The surface that the nanobody covers on its target, a ubiquitin-like domain-containing protein from Steinernema hermaphroditum, is made of short stretches of strand, their neighboring loops and the C-terminal tail. All structures and effects on binding described here are model predictions, and experiments might show something different.

Target sequence: MFMTEQSLLLYVICLGPDNQELHARINIRCEMNYVRQEYARHFGYNPDMLTIFYKDREVGGHDTPMTLGMTGLNEELEFYTHSIGDPFE

Starting nanobody: QVQLQESGGGLVQAGGSLRLSCTYSGQITRIYRFGWFRQAPGKERETVATIRLFGGSTQYADAVKGRFTISRDNAKDTVYLEMNSLKPEDTAVYYCASRTPGSRGTGEVNWGQGTQVTVSS

The two are predicted to dock like this:
Amino acid sequence: MFMTEQSLLLYVICLGPDNQELHARINIRCEMNYVRQEYARHFGYNPDMLTIFYKDREVGGHDTPMTLGMTGLNEELEFYTHSIGDPFE
Amino acid sequence: QVQLQESGGGLVQAGGSLRLSCTYSGQITRIYRFGWFRQAPGKERETVATIRLFGGSTQYADAVKGRFTISRDNAKDTVYLEMNSLKPEDTAVYYCASRTPGSRGTGEVNWGQGTQVTVSS
């Protein structure tokens, strides 16, 4: 069975602050840093202030759908922003 | 809700060592960061050290770099702060805190009750 490059794409729903949603088709090897940058650019965030969660796991910038174990057609990423004065910043 | 309990504080002479423990319990499955913070009398609370749950990367305040080590033991649901080469300036109440996702768009911080560390000269 041959797989084309199109068969390696996933549909991802990026769910963030203020019900800001971004839907994307991404390669299973796409690094999450690229997704963070695109979400930040689209909605006007500083990408360094965004934290991404996949299910119960914080997503690192070099994670990919493959390393996160994404297998579904409609995977969800949760985006959280840091506030000024956050003690962890 | 996440509950945090610090222990291991006390009186120690300058140059000495102390290990603080922070045991966490409750709704702990979404914790993604832990930190140690301190507050000396008459001063604002300040960050001492933080650790990310996944990947384990750490950050330290400049004043403690090379002397303090934050670590986590997942099997015991405990975060540690190993403090070496203690100085009187390290005297403070030390707090453990955890960070979890809160409402969409904001994180939530849960604090322990604090443990006193006193470093005599």
């Amino acid at each position: 069975m041959f797989m084309t490059e199109q068969s390696l794409l996933l549909y991802v729903i990026c769910l963030g602050p203020d019900n800001q949603e971004l839907h994307a088709r991404i390669n299973i090897r796409c690094e999450m840093n690229y997704v963070r940058q695109e979400y930040a650019r689209h909605f006007g965030y500083n990408p360094d202030m965004l934290t991404i969660f996949y299910k119960d796991r914080e997503v690192g910038g070099h994670d990919t759908p493959m390393t996160l174990g994404m297998t579904g057609l409609n995977e969800e990423l949760e985006f959280y922003t840091h506030s000024i004065g956050d003690p962890f910043e | 809700q996440v509950q945090l309990q610090e222990s291991g504080g006390g009186l120690v002479q300058a140059g000495g060592s102390l290990r603080l423990s922070c045991t966490y319990s409750g709704q702990i499955t979404r914790i993604y960061r832990f930190g140690w913070f301190r507050q000396a009398p008459g001063k604002e609370r300040e960050t001492v050290a933080t650790i990310r749950l996944f990947g384990g990367s750490t950050q330290y305040a400049d004043a403690v770099k090379g002397r303090f080590t934050i670590s986590r033991d997942n099997a015991k649901d405990t975060v540690y702060l190993e403090m070496n080469s203690l100085k009187p300036e390290d005297t403070a109440v030390y707090y453990c805190a955890s960070r979890t996702p809160g409402s969409r768009g904001t994180g939530e911080v849960n604090w322990g009750q604090g443990t006193q560390v006193t470093v005599s000269s």

On the target, the strands contribute L15, G16, P17, T51, F53 and E78 through T81, while the loops and tail contribute D18, D56, E58, H82, S83 and D86 through E89. Numbering runs sequentially along each chain rather than by an antibody scheme. All mutations are in the nanobody, and each variant is compared with its parent, the best design up to that point. The first parent is the starting nanobody, which cannot be placed on the target with confidence.

What happens with T29->Y + Y32->T in CDR1, together with S98->W in CDR3?

The combination is computed to be unfavorable and is dropped. It adds aromatic bulk at 29 and 98 and removes it at 32, but neither parent nor variant docks reliably, so contacts cannot explain the result.

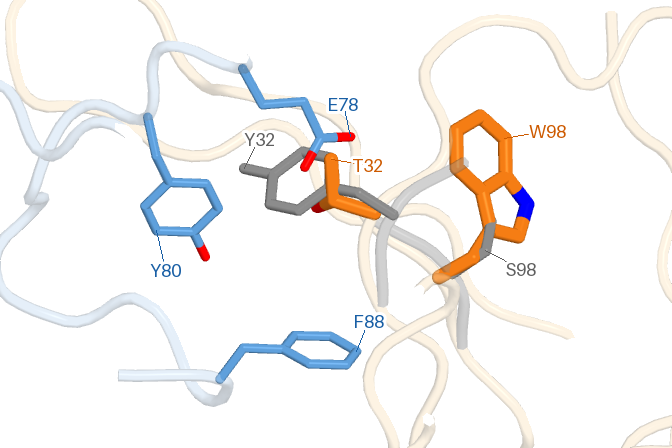
Y32->T and S98->W near target E78, Y80 and F88, with the parent overlaid on the variant's pose, old side chains in gray, new ones in orange and target residues in blue. Here and below, any dashes link polar atoms that lie close in one sampled model; some don't hold up in repeat predictions, and the text doesn't count them.

How does the nanobody respond to G35->T in CDR1 + P101->V in CDR3?

This pair is predicted to diminish binding. Glycine and proline both give way to beta-branched residues, which could alter backbone shape, though the pose is too uncertain to tell.

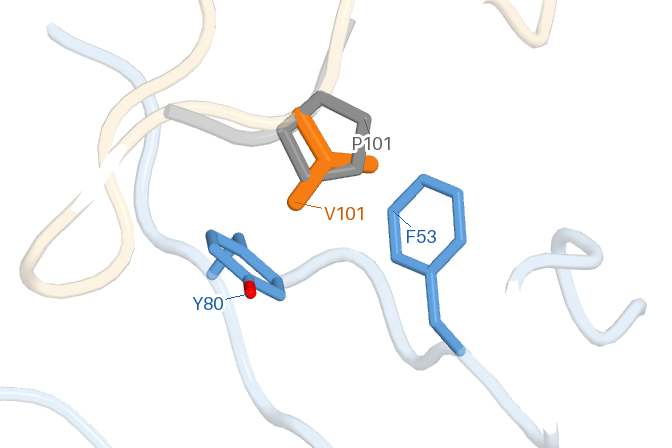
P101->V beside target F53 and Y80.

What do S98->Y + G105->W, both in CDR3, do?

The predicted effect is negative. Large rings replace very small residues, and with no dependable placement on the target, neither mutation can be singled out as the cause.

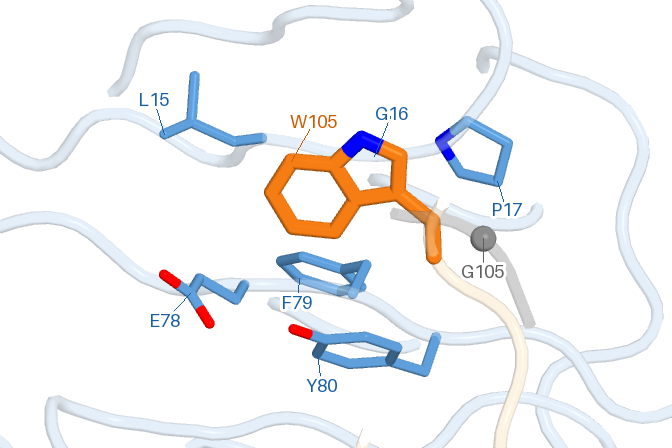
G105->W with target L15, G16, P17, E78, F79 and Y80.

What about T106->R alone, in CDR3?

Predicted binding is essentially unchanged, and the parent stays. The long, positively charged side chain leaves the docking as uncertain as before.

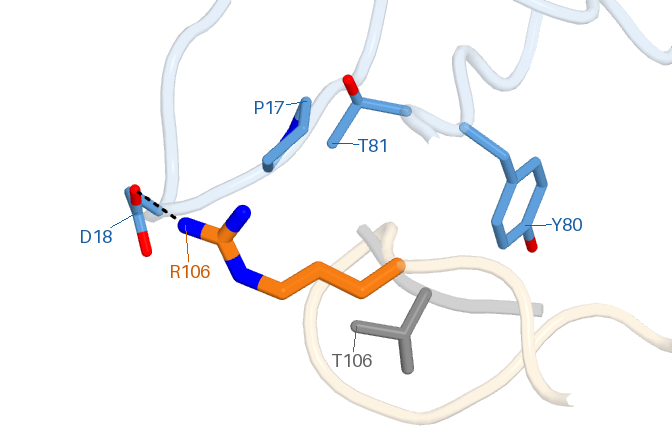
T106->R near target P17, D18, Y80 and T81.

How does P101->Q + V109->K fare in CDR3?

It is predicted to destabilize the complex. Both positions become more polar and flexible, but there are no trustworthy contacts from which to draw a reason.

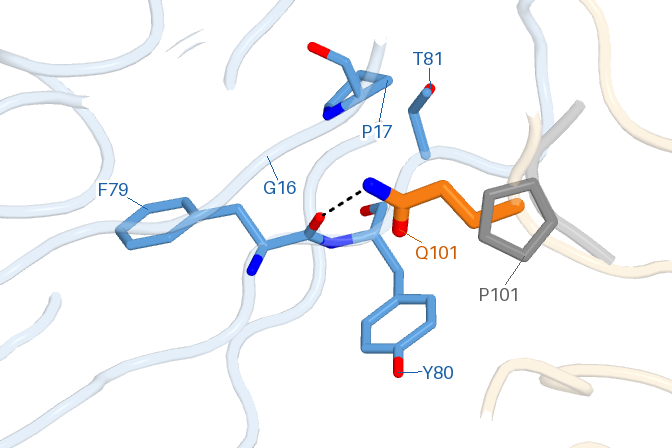
P101->Q near target G16, P17, F79, Y80 and T81, with the parent overlaid on the variant's pose.

What comes of G35->A in CDR1?

The computed effect is neutral. The added methyl group does not settle how the nanobody sits on the target, and it is not kept.

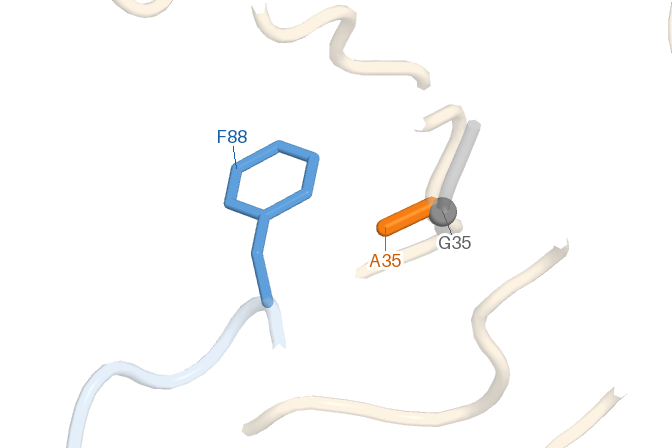
G35->A and target F88.

Where do R33->V + F54->N + T106->L, one in each CDR, leave the design?

Predicted binding stays about level with the parent's. A charge and an aromatic ring are removed and a leucine is added, but the pose remains unresolved, and individual effects could be canceling out.

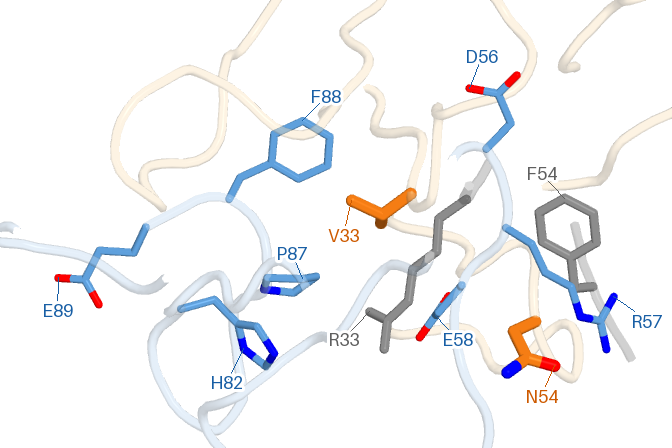
R33->V and F54->N with target D56, R57, E58, H82, P87, F88 and E89.

What is the effect of Y32->V in CDR1 + R104->M in CDR3?

This variant is computed to be unfavorable. Like the earlier variant with threonine at 32, it lacks the tyrosine ring, but both carry other mutations and neither docks convincingly.

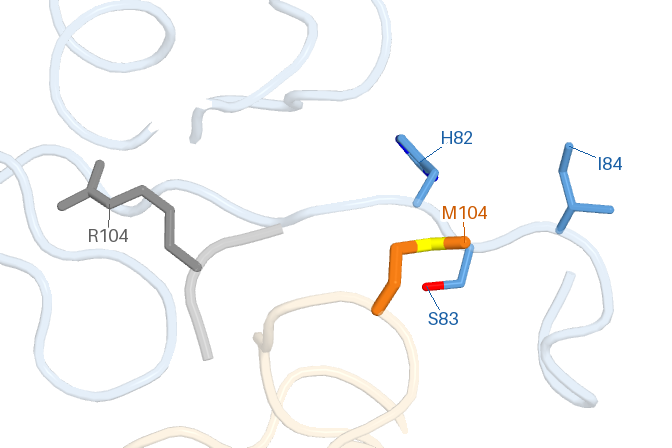
R104->M near target H82, S83 and I84, with the parent overlaid on the variant's pose.

How does G35->F in CDR1 + T106->N in CDR3 compare with the parent?

It is predicted to diminish binding. Alanine is tolerated at 35 while the variants with threonine or phenylalanine lose ground, so space there may be limited. Companion mutations and uncertain poses leave that a guess.

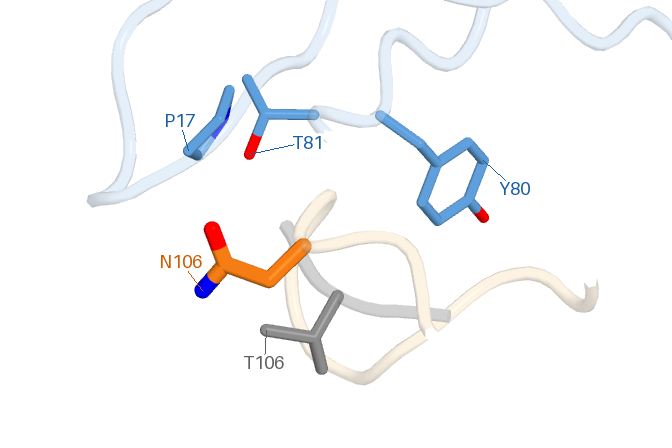
T106->N beside target P17, Y80 and T81.

What follows from F54->G in CDR2 with P101->R + R104->S in CDR3?

No appreciable change in binding is predicted. In effect, a positive charge moves along CDR3 and CDR2 loses a ring, with no well-defined interface emerging. The starting nanobody remains the parent.

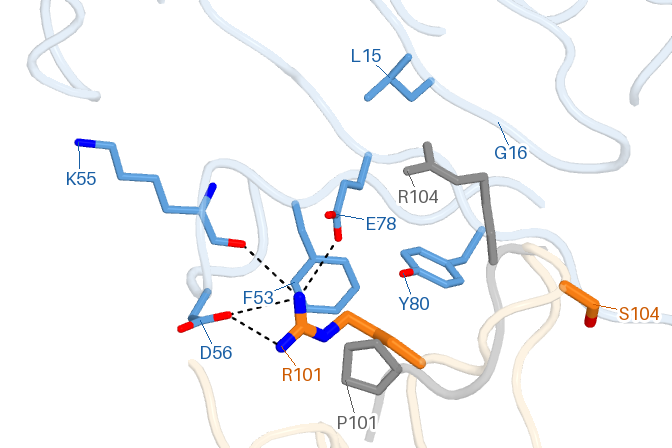
P101->R and R104->S with target L15, G16, F53, K55, D56, E78 and Y80.

What does P101->R + G107->T do in CDR3?

The pair is predicted to stabilize the complex, and this variant becomes the parent. The nanobody now takes up a credible pose. Its R101 lies against target F53, D56 and Y80 and forms salt bridges with D56 and E78, while its T107 makes a backbone-to-backbone hydrogen bond with target T81.

Arginine suits such a site because its long chain and flat tip can rest on aromatic rings while its charge reaches the acids. Yet the preceding variant also has R101 and shows no predicted gain, so the benefit may depend on T107 or on keeping F54 and R104.

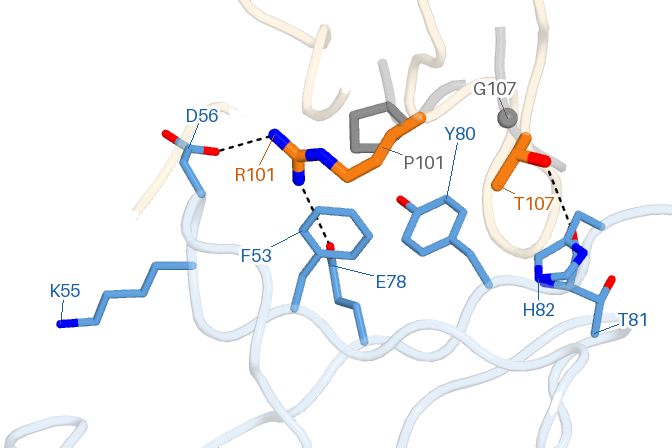
P101->R and G107->T among target F53, K55, D56, E78, Y80, T81 and H82.

How does G105->Y in CDR3 affect this parent?

It is predicted to boost binding and is carried forward. The glycine offers only backbone hydrogen bonds to target T81. Tyrosine retains the backbone-to-backbone bond and lays its ring against target L15, G16, P17, E78, F79 and Y80. Elsewhere, nanobody R33 comes to rest on target E58, and nanobody T107 gains hydrogen bonds to target D86 and the backbone of S83.

Covering this largely nonpolar patch probably accounts for the gain. The earlier variant with tryptophan here fares poorly, but it also carries S98->Y and has no settled pose, so it is not a clean comparison of the rings.

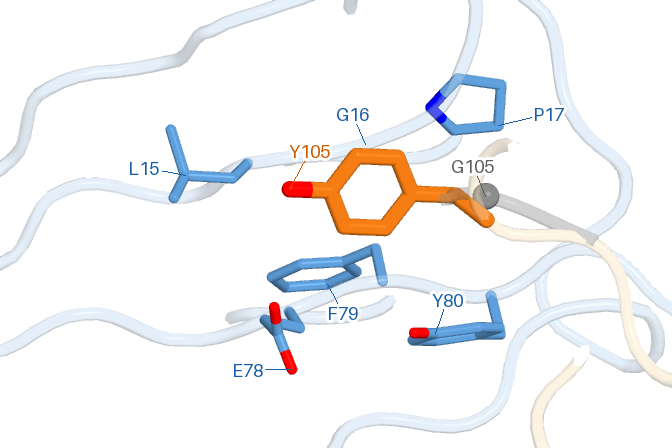
G105->Y with target L15, G16, P17, E78, F79 and Y80.

What results from T29->S + R33->L in CDR1?

The predicted effect is positive, and both mutations pass into the parent. Position 29 makes no lasting contact with the target as either threonine or serine. Nanobody R33 lies against target E58 and F88 and forms a salt bridge with E58, whereas L33 keeps only the contact with F88. The hydrogen bond from nanobody T107 to target D86 also disappears.

A predicted gain despite these losses suggests that a nonpolar side chain is the better neighbor for the F88 ring, although a contribution from S29 cannot be excluded.

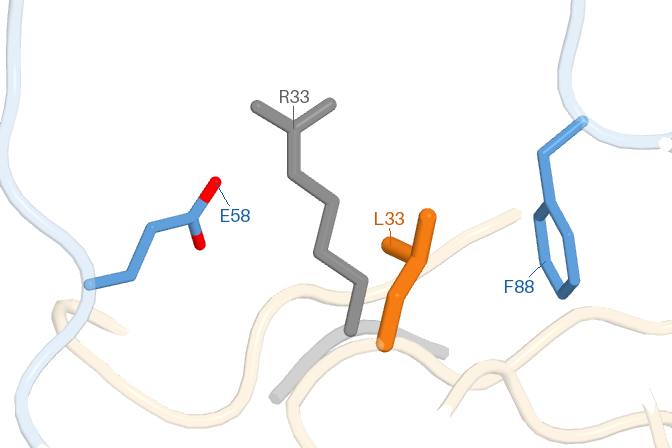
R33->L next to target E58 and F88.

What happens when CDR1 receives L33->P?

The mutation is predicted to destabilize the complex severely and is discarded. Proline still touches target F88, but other contacts vanish: the hydrogen bond from nanobody R30 to target Y80, the packing of nanobody Y32 against target T51, and the salt bridge from nanobody R99 to target E89. Proline restricts the backbone and lacks an amide hydrogen, so it probably distorts CDR1 and disturbs the adjacent CDR3.

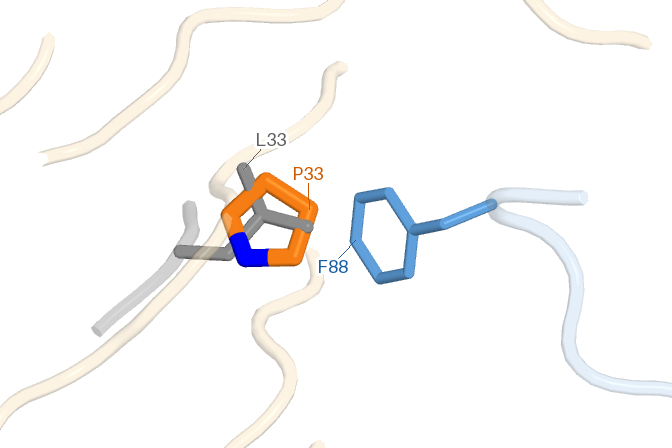
L33->P next to target F88.

What does R104->G do in CDR3?

Computed binding hardly moves, so the parent keeps R104. Arginine and glycine alike only graze target P17, which suggests that this side chain adds little to the interface.

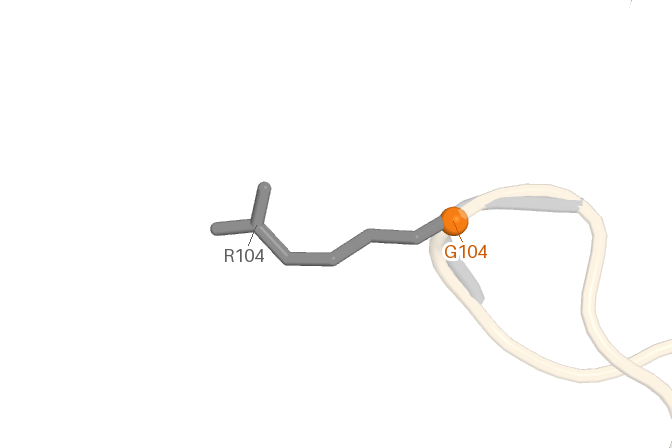
R104->G, with no target residue close enough to be drawn.

How does F34->M + R52->K + T106->R, spanning all three CDRs, turn out?

The set is computed to be favorable and becomes the new parent. Nanobody M34, like the phenylalanine before it, only brushes target F88, and K52 preserves the arginine's packing and salt bridge with target E58. Position 106 changes most: threonine skims target Y80, T81 and S83, while arginine rests on T81 and forms a salt bridge with D18. Nanobody V109 loses its contact with target F88.

The new charge pair is a plausible source of the gain, but the three mutations are not separated here. T106->R alone is neutral in the starting nanobody, so any benefit from it seems to need a CDR3 that is already seated on the target.

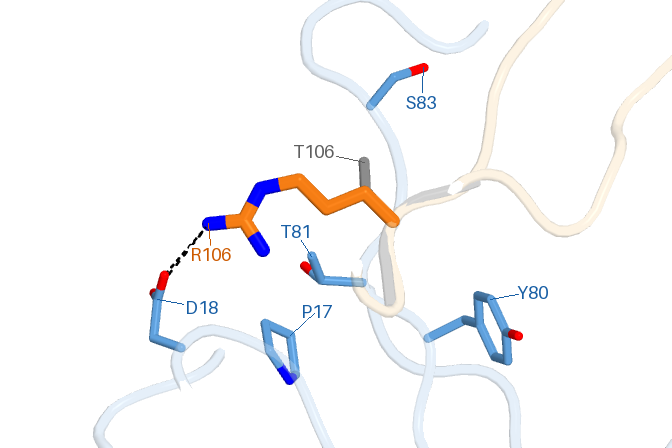
T106->R with target P17, D18, Y80, T81 and S83.

What is the outcome of Y32->I in CDR1 + F54->R in CDR2?

Together they are predicted to diminish binding, and neither is kept. Nanobody Y32 spans target T51, F53 and E58, but isoleucine no longer reaches E58. Nanobody F54 has only glancing contact with target D56. Its arginine replacement lies against target E58, hydrogen bonds to that residue's backbone and forms a salt bridge with D63, but also approaches the like-charged target R57.

Nanobody R99 gains a hydrogen bond to target H82, and T107 a backbone one to target S83. Against that, nanobody R30 loses its bond to target Y80 and K52 its packing on target E58. Charge repulsion, the missing ring or these lost contacts may outweigh the additions.

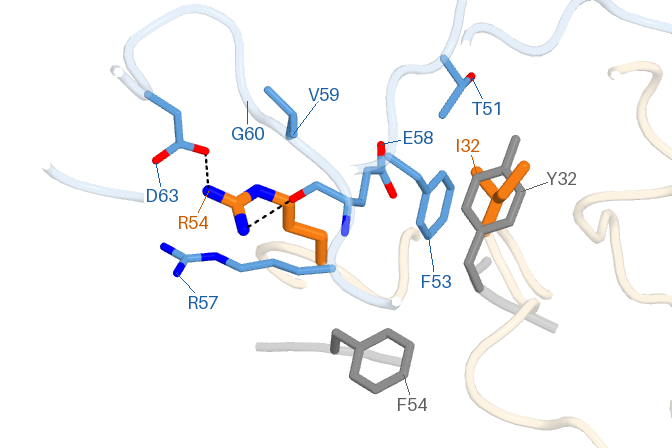
Y32->I and F54->R with target T51, F53, R57, E58, V59, G60 and D63.

How does the design fare with R99->Y in CDR3?

The predicted effect is strongly negative, so the parent stands. Nanobody R99 lies against target H82 and F88 and forms salt bridges with D86 and E89. Tyrosine touches H82 and P87 but has no charge to offer the acidic tail. The pose shifts, with nanobody Y32 leaving target E58, and nanobody L33 and F37 leaving target F88. The arginine thus appears to hold the tail where other side chains can pack around it.

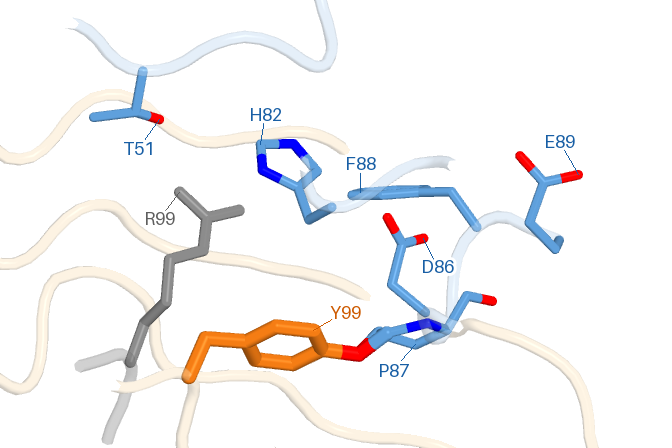
R99->Y with target T51, H82, D86, P87, F88 and E89.

What do Y32->I + L33->P do together in CDR1?

The pair is computed to be unfavorable and is not adopted. Of the tyrosine's contacts with target T51, F53 and E58, isoleucine keeps only F53, while proline, like leucine, touches target F88. Reduced coverage and a constrained backbone could both contribute. The contacts do not explain why the predicted loss is milder than with L33->P alone in an earlier parent.

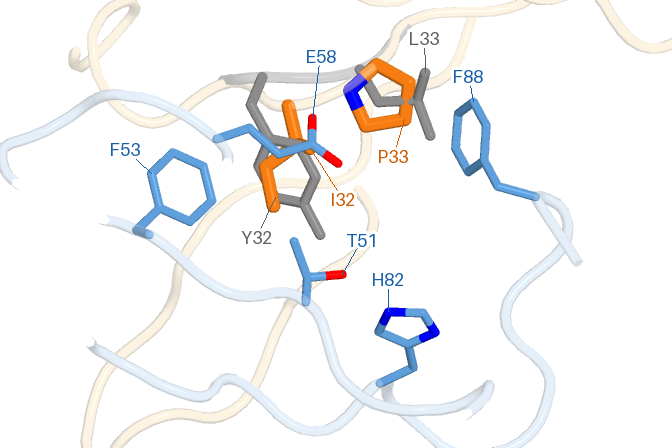
Y32->I and L33->P with target T51, F53, E58, H82 and F88.

The best design overall carries T29->S + R33->L + F34->M + R52->K + P101->R + G105->Y + T106->R + G107->T. It has a confidently modelled interface and is predicted to bind far better than the starting nanobody.

Final nanobody: QVQLQESGGGLVQAGGSLRLSCTYSGQISRIYLMGWFRQAPGKERETVATIKLFGGSTQYADAVKGRFTISRDNAKDTVYLEMNSLKPEDTAVYYCASRTRGSRYRTEVNWGQGTQVTVSS

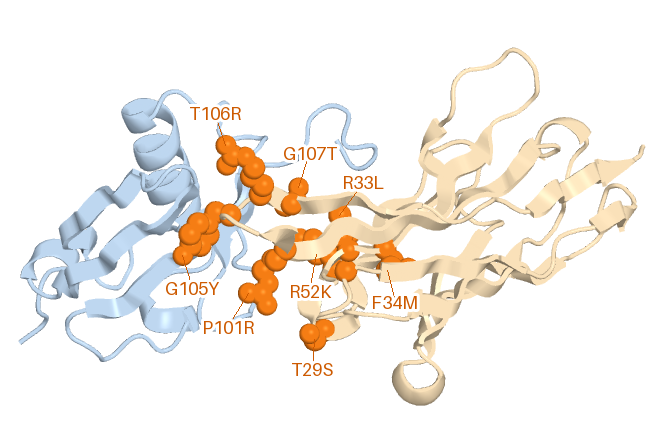
The whole final complex, with the target in pale blue, the nanobody in pale orange and side chains that differ from the start as orange spheres.

For this target, the predictions favor positive charges that meet its acidic residues: nanobody R99 for target D86 and E89, R101 for target D56 and E78, K52 for target E58, and R106 for target D18. Of these, R99 has the most direct support. They also favor tyrosines at nanobody 105, over target L15, G16, P17 and Y80, and at 32, across target T51, F53 and E58.

The target's P87 and F88 are best met with mostly nonpolar side chains, supplied by nanobody L33, T50, A97 and V109 and framework F37 and W111. Backbone hydrogen bonds from nanobody 105 and 107 to target T81, and a hydrogen bond from nanobody R30 to target Y80, complete the modelled interface, while the side chain at 104 seems to matter little.

The predictions argue most strongly against proline at nanobody 33 and against trading R99 for tyrosine. More tentatively, since these changes come with other mutations, they discourage smaller side chains at 32, anything larger than alanine at 35, and an arginine at 54 that sits close to the target's R57.